Interviewer: The target is a UBC core domain-containing protein from Dikarya: MALSLVLGTLRIECGDNYPDVPPVISFVSKVNLSFVGPNGKVDPMKLPVLANWIPASTLETILVHMRREMAGAHNRKLPQPPEGSVY

The starting antibody Fv, numbered sequentially along each chain, is: VH: QVQLVQSGAEVKKPGSSVKVSCKASGGTLSKGPSSWVRQAPGQGLEWMGGINPVYGAANYAQKFQGRVTITADESTSTAYMELSSLRSEDTAVYYCARSGRRDDDESIIWGQGTMVTVSS VL: DIQMTQSPSTLSASVGDRVTITCRASRDIVSGVAWYQQKPGKAPKLLIYLNDLLMSGVPSRFSGSGSGTEFTLTISSLQPDDFATYYCQQLDKNFQLTFGGGTKVEIK

Predicted complex (target, then binder):
Amino acid sequence: MALSLVLGTLRIECGDNYPDVPPVISFVSKVNLSFVGPNGKVDPMKLPVLANWIPASTLETILVHMRREMAGAHNRKLPQPPEGSVY
Amino acid sequence: QVQLVQSGAEVKKPGSSVKVSCKASGGTLSKGPSSWVRQAPGQGLEWMGGINPVYGAANYAQKFQGRVTITADESTSTAYMELSSLRSEDTAVYYCARSGRRDDDESIIWGQGTMVTVSS
Amino acid sequence: DIQMTQSPSTLSASVGDRVTITCRASRDIVSGVAWYQQKPGKAPKLLIYLNDLLMSGVPSRFSGSGSGTEFTLTISSLQPDDFATYYCQQLDKNFQLTFGGGTKVEIK
Repeated sequence: MALSLVLGTLRIECGDNYPDVPPVISFVSKVNLSFVGPNGKVDPMKLPVLANWIPASTLETILVHMRREMAGAHNRKLPQPPEGSVY
Repeated sequence: QVQLVQSGAEVKKPGSSVKVSCKASGGTLSKGPSSWVRQAPGQGLEWMGGINPVYGAANYAQKFQGRVTITADESTSTAYMELSSLRSEDTAVYYCARSGRRDDDESIIWGQGTMVTVSS
Repeated sequence: DIQMTQSPSTLSASVGDRVTITCRASRDIVSGVAWYQQKPGKAPKLLIYLNDLLMSGVPSRFSGSGSGTEFTLTISSLQPDDFATYYCQQLDKNFQLTFGGGTKVEIK
């Protein structure tokens, strides 16, 4: 049974095989980030915690590492969509 | 607690192939990533390849591309690594490793290792 | 292809010493590294994942840090049980999950 979570500006979908496999993560608020596609979906191959997922990883691990990646120099410089815009 | 039990030691001639098995026993495997890693006597660890569900297919180290094939048989809970065109420098202990489940004692579960000796 | 170079290759230290092991990538990586401990005749044991995530059951004297091309494993106060060889591993799926050459820690 799939489990779906919405965390503020994020939607986190924990499928039947979670935590053996990573969740599917999407942004609700429009963002311009190196690891987020044009439909708001996080590309697991571009976020190291997802690309190298192990079952010992947690949702907290994802959020900590995502926040760290958002704060990186290459993402800080990107222009962001208008506040309040959504997909 | 799941254990990974590998096939026994092998002595091979140069130019032949070896296929090492890695069978899960005593529990259910996670559906997380798995790897094959080797270690020549007195040397360091060398990643050969693995399967990561995020990527969907086997990935191989560039050094072994074309010589290594990694497969799995879900019906028997057994993974295989086949290395072809063997040379003396392929003499090593070969390990399988797989992500443990969240509740397992170990985050990565390792097989006991399989010694493969390549000699004339 | 990204190469991971560990230093030092061998390290001798006394119980209680602060030990630092360095792993350097041949070019900038955006991925993390994992750190493993291996004792003679045994399979490796994962200590740290994604640079600084300490695995359950690993003593808190172990820590990891780094980004870009340089990554470190630190043992704040070396204990007799820490005699082992330590390996870093690149976690960059796009290229390879390459190990460093290893660092053997010998206790004086």

Designer: All structures here, and all verdicts on whether binding rises, falls or holds, are computed rather than measured.

Interviewer: What happens with VH R102Y and VL L91F?

Designer: The modelled interface deteriorates sharply. In the starting design, VH Arg102 in CDR-H3 hydrogen-bonds to target Tyr18 and the backbones of Pro55 and Ser57, while VL Leu91 in CDR-L3 holds target Asn52. The mutant cannot be placed reliably, so neither aromatic ring can be singled out.

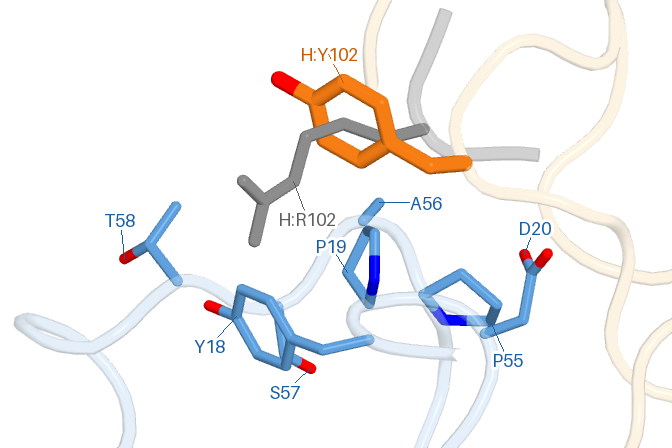
VH R102Y near target Tyr18, Pro19, Pro55 and Ser57, with the old side chain gray, the new one orange and the target blue. Here and below, any dashes link polar atoms that lie close in one sampled model; the text goes by what most predictions agree on, which may be fewer bonds.

Interviewer: What about VH V54W/S99P?

Designer: This pair outperforms the start in silico and becomes the baseline. In CDR-H2, VH Val54 touched target Pro22 and Pro44; tryptophan covers Val21, Pro22 and Trp53, a nonpolar patch that plausibly suits a broad ring. VH Tyr55 takes over Pro44. In CDR-H3, proline at VH 99 meets target Ile54 instead of Pro55. Either substitution could drive the gain.

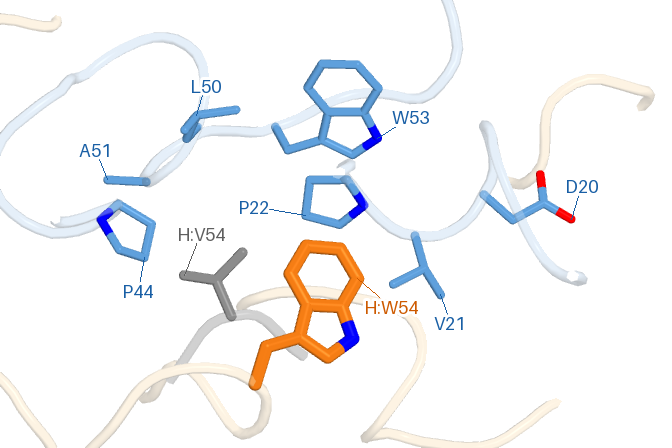
VH V54W beside target Val21, Pro22, Pro44 and Trp53.

Interviewer: How does VL L50N fare in CDR-L2?

Designer: It is predicted to bind more weakly. Leucine rested against target Val49 and His65. Asparagine adds a hydrogen bond to His65 but lets go of Val49, suggesting that nonpolar coverage is worth more here than that bond.

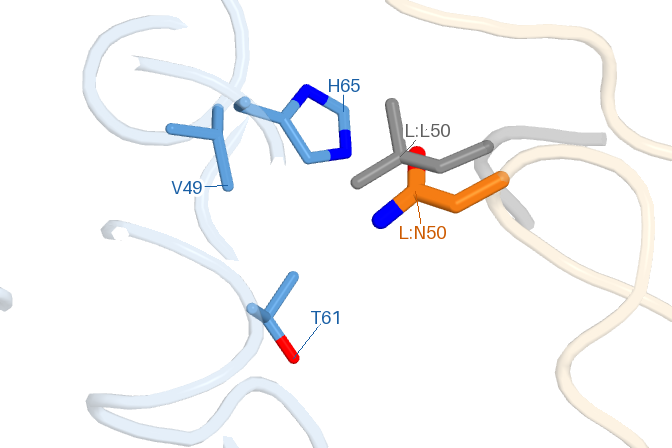
VL L50N with target Val49, Thr61 and His65.

Interviewer: And VH Y55H in CDR-H2?

Designer: That substitution is predicted to be deleterious. Tyrosine spans target Pro22, Pro44 and Met45, whereas histidine reaches only Met45. Aromatic rings pack well against proline, but this smaller, more polar one apparently cannot bridge the patch.

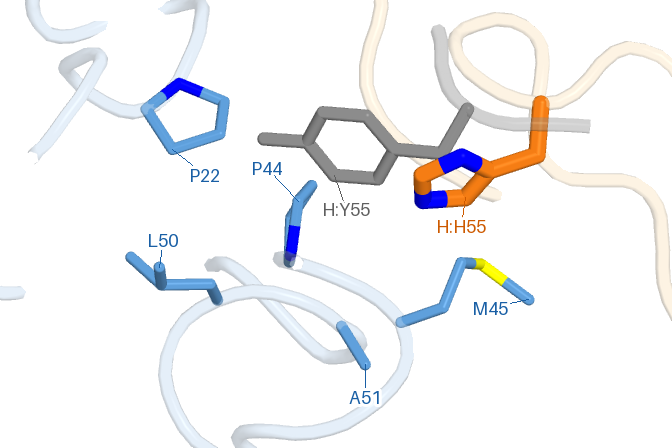
VH Y55H near target Pro22, Pro44 and Met45.

Interviewer: Suppose VH W54I is combined with VL S31I.

Designer: The mutant underperforms badly in silico. It gives up the ring of VH Trp54 along with VL Ser31, a small CDR-L1 residue that touches target Pro48 and makes a backbone hydrogen bond with His65. No dependable binding arrangement emerges, so the isoleucines' contacts are unknown.

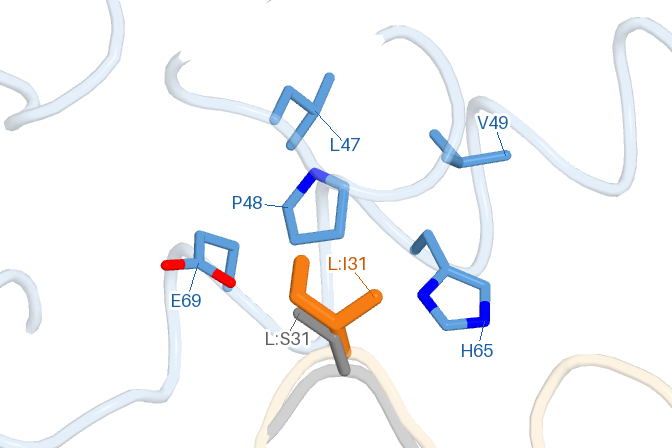
VL S31I, laid onto the earlier design's pose, near target Pro48, Val49 and His65.

Interviewer: What does VL V30I/S31V do to CDR-L1?

Designer: Predicted binding is much weaker. Isoleucine at VL 30 keeps target Glu69 but loses Arg68, and valine at VL 31 keeps Pro48 but loses the bond with His65. Both mutants with a branched residue replacing VL Ser31 do poorly, hinting at a tight space, though neither isolates that change.

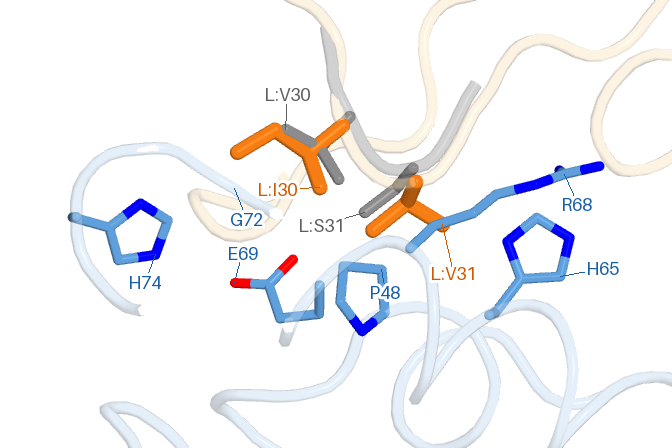
VL V30I/S31V facing target Pro48, His65, Arg68 and Glu69.

Interviewer: How about VH W54I/Y55V?

Designer: The modelled interface deteriorates. Isoleucine at VH 54 sits against target Pro44 and Met45, leaving the Val21, Pro22 and Trp53 patch, and valine at VH 55 retains only Met45. Polar contacts appear elsewhere, but seemingly cannot make up for two missing rings.

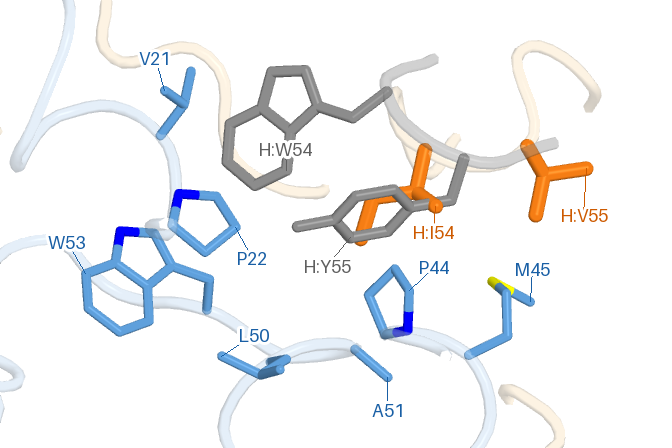
VH W54I/Y55V among target Val21, Pro22, Pro44, Met45 and Trp53.

Interviewer: What is the result for VL L50F?

Designer: It is predicted to bind more tightly and is carried forward. Phenylalanine keeps leucine's contacts with target Val49 and His65 and extends to Thr61, while neighbouring VL Tyr49 settles against target Asn52. The flat ring probably covers this helical surface more fully.

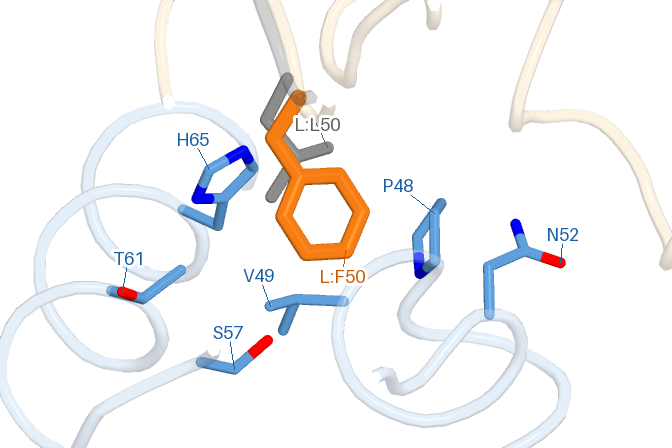
VL L50F against target Val49, Thr61 and His65.

Interviewer: And VL F95L in CDR-L3?

Designer: This is predicted to be neutral, so the baseline stays. Phenylalanine touches target Met45 and Asn52, and leucine only Met45. The ring's contact with Asn52 appears to add little.

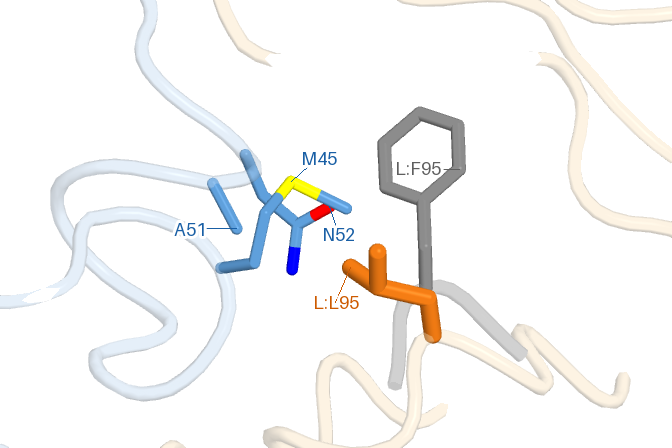
VL F95L near target Met45, Ala51 and Asn52.

Interviewer: What comes of VH R101L with VL L91A?

Designer: The pair is predicted to be tolerated, without a gain. Leucine at VH 101 lies against target Asp20 as arginine did, and VH Arg102 forms a salt bridge to that aspartate, perhaps compensating for the removed charge. Alanine at VL 91 preserves the hydrogen bond to target Asn52, which uses the binder's backbone and needs no long side chain.

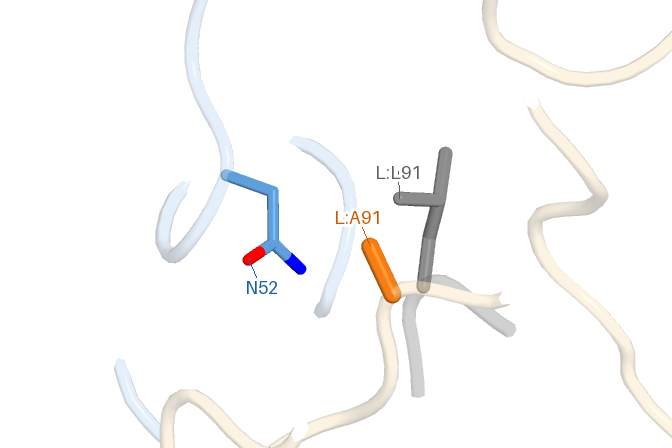
VL L91A beside target Asn52.

Interviewer: How do VH Y55W and VL L97Y compare with the baseline?

Designer: Together they underperform in silico. Tyrosine at VL 97 in CDR-L3 hydrogen-bonds to target Asn52, which leucine only grazed. However, tryptophan at VH 55 keeps Met45 and loses Pro44, as histidine did. Shape may matter more than size there, although either substitution could be responsible.

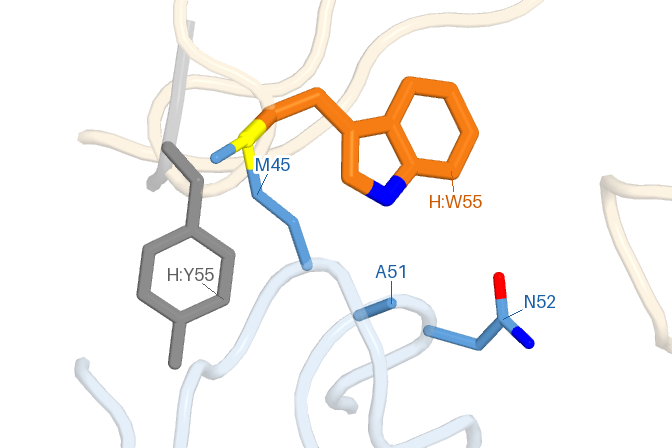
VH Y55W near target Met45, Ala51 and Asn52, with the old binder laid onto the new pose.

Interviewer: What about VH R101H with VL F50W?

Designer: Predicted binding is essentially unchanged, and the baseline stands. Histidine at VH 101 still touches target Asp20. Tryptophan at VL 50 keeps Val49 and His65 and trades Thr61 for Pro48 and Asn52, while VL Tyr49 stops packing against Asn52. The larger ring seems mainly to redistribute contacts.

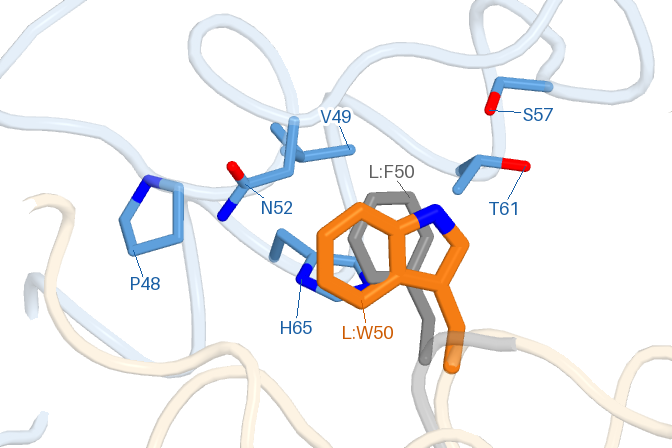
VL F50W near target Pro48, Val49, Asn52, Thr61 and His65.

Interviewer: And VH G100R with VL Y49F?

Designer: That combination is predicted to be severely damaging. Framework residue VL Tyr49 hydrogen-bonds to the backbone of target Asn52; phenylalanine still packs against Asn52 and Ile54 but lacks the hydroxyl for that bond. Arginine at VH 100 in CDR-H3 merely brushes target Pro55, as glycine did, yet may disturb its own loop. The two effects cannot be separated.

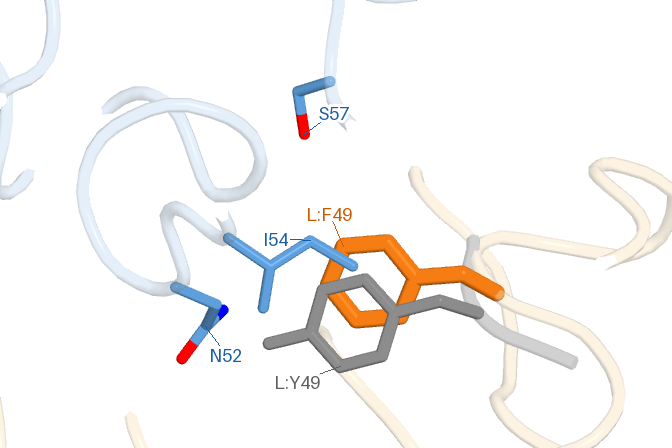
VL Y49F beside target Asn52, Ile54 and Ser57.

Interviewer: What does VL F95V do?

Designer: It performs on a par with the baseline in silico and is not adopted. Valine makes no lasting contact with the target, giving up both Met45 and Asn52. Alongside the leucine result, this suggests that VL 95 contributes little.

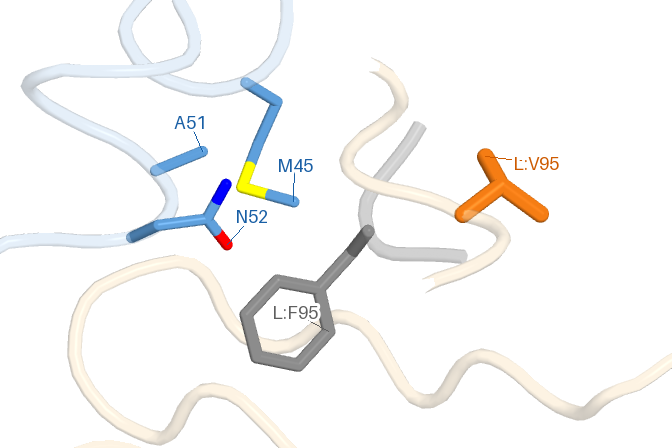
VL F95V with target Met45, Ala51 and Asn52.

Interviewer: How does VH W54F/Y55K fare?

Designer: The mutant is predicted to bind more weakly. Phenylalanine at VH 54 touches target Pro22, Pro44 and Met45 but misses Val21 and Trp53. Lysine at VH 55 keeps only Met45 and brings a charge to a nonpolar surface. A single ring in this pair of positions seems insufficient.

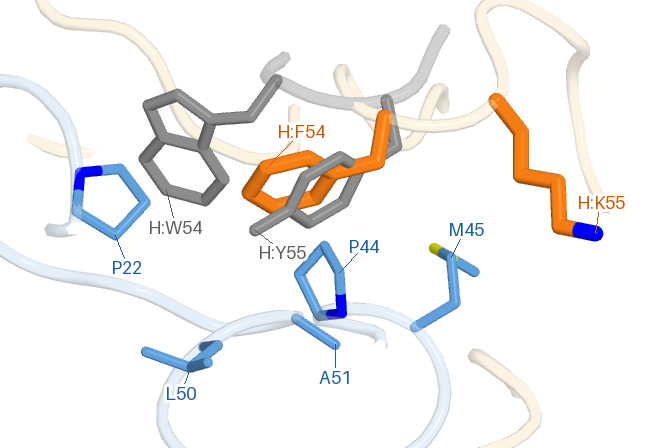
VH W54F/Y55K near target Pro22, Pro44 and Met45, with the old binder laid onto the new pose.

Interviewer: What happens with VH G100Y alone?

Designer: It is predicted to be strongly deleterious. Tyrosine, like glycine, hardly reaches target Pro55, so direct contacts do not explain the drop. Elsewhere, VH Arg102 loses its backbone hydrogen bond to target Asp20, as it did in the G100R mutant. CDR-H3 may depend on glycine's small size or backbone freedom.

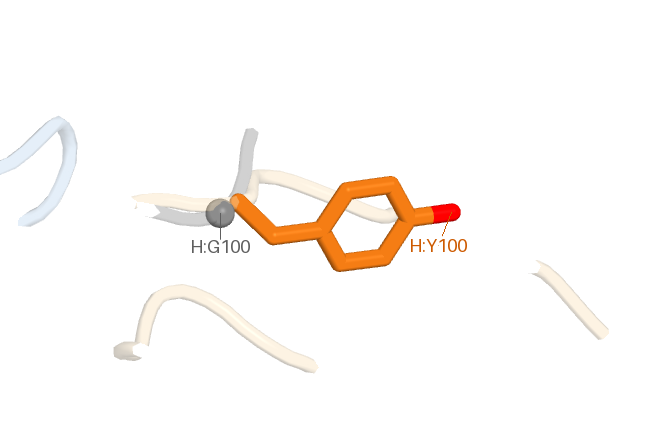
VH G100Y, with no target residue close enough to be drawn.

Interviewer: And VL G32N/D92G?

Designer: The modelled interface improves, making this the new baseline. In CDR-L1, VL Gly32 had no stable contact; asparagine packs against target Pro48 and donates a hydrogen bond to Glu69. In CDR-L3, VL Asp92 only skimmed Pro48 and Asn52, whereas glycine makes a backbone hydrogen bond to Asn52. VL Asp52 also gains a salt bridge with target Arg68. These well-matched polar partners plausibly explain the gain, but the credit belongs to the pair.

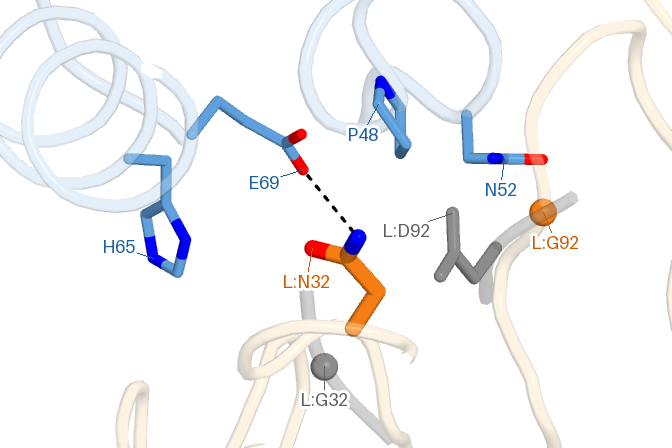
VL G32N/D92G near target Pro48, Asn52, His65 and Glu69.

Interviewer: What about VH R102A with VL F50L?

Designer: The pair is predicted to be neutral and is not kept. Alanine at VH 102 preserves the contact with target Pro19 and the backbone bond to Asp20, so the arginine side chain looks dispensable here. Leucine at VL 50 keeps Val49 and His65 but loses Pro48 and Asn52. New bonds from VL Ser31 to target Arg68 and from VL Lys93 to Glu69 may offset that loss.

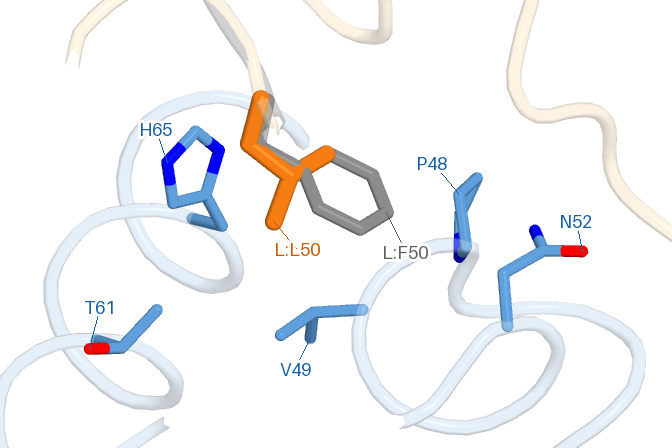
VL F50L near target Pro48, Val49, Asn52 and His65.

Interviewer: Which design is best overall?

Designer: The one carrying VH V54W/S99P and VL G32N/L50F/D92G. It far outperforms the start in silico, with a confidently modelled interface: VH: QVQLVQSGAEVKKPGSSVKVSCKASGGTLSKGPSSWVRQAPGQGLEWMGGINPWYGAANYAQKFQGRVTITADESTSTAYMELSSLRSEDTAVYYCARPGRRDDDESIIWGQGTMVTVSS VL: DIQMTQSPSTLSASVGDRVTITCRASRDIVSNVAWYQQKPGKAPKLLIYFNDLLMSGVPSRFSGSGSGTEFTLTISSLQPDDFATYYCQQLGKNFQLTFGGGTKVEIK

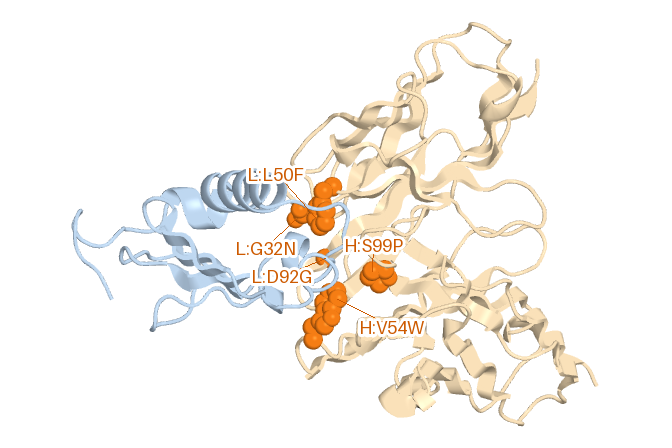
The final complex, with the target pale blue, the binder pale orange and side chains that differ from the start as orange spheres.

Interviewer: What does this target want from a binder?

Designer: The predictions favor aromatic cover on its nonpolar patches: VH Trp54 over target Val21, Pro22 and Trp53, and VH Tyr55 over Pro44 and Met45. VL 50 needs a hydrophobic side chain against target Val49 and His65, with phenylalanine beating leucine when changed alone.

They also favor precise polar contacts. Target Asn52 is a hub, bonded by the VL Tyr49 hydroxyl and the VL Gly92 backbone. Target Glu69 pairs with VL Asn32, and Arg68 with the negative charge of VL Asp52. VL 95 tolerates smaller nonpolar residues, and VH 101 and 102 accept some replacements in the combinations tried.

The clearest things to avoid are bulk at VH Gly100, histidine at VH 55 and asparagine at VL 50. On the weaker evidence of paired substitutions, the predictions also discourage other replacements of VH Trp54 or Tyr55, branched residues at VL 31, removing the VL Tyr49 hydroxyl, and placing aromatic rings at both VH 102 and VL 91.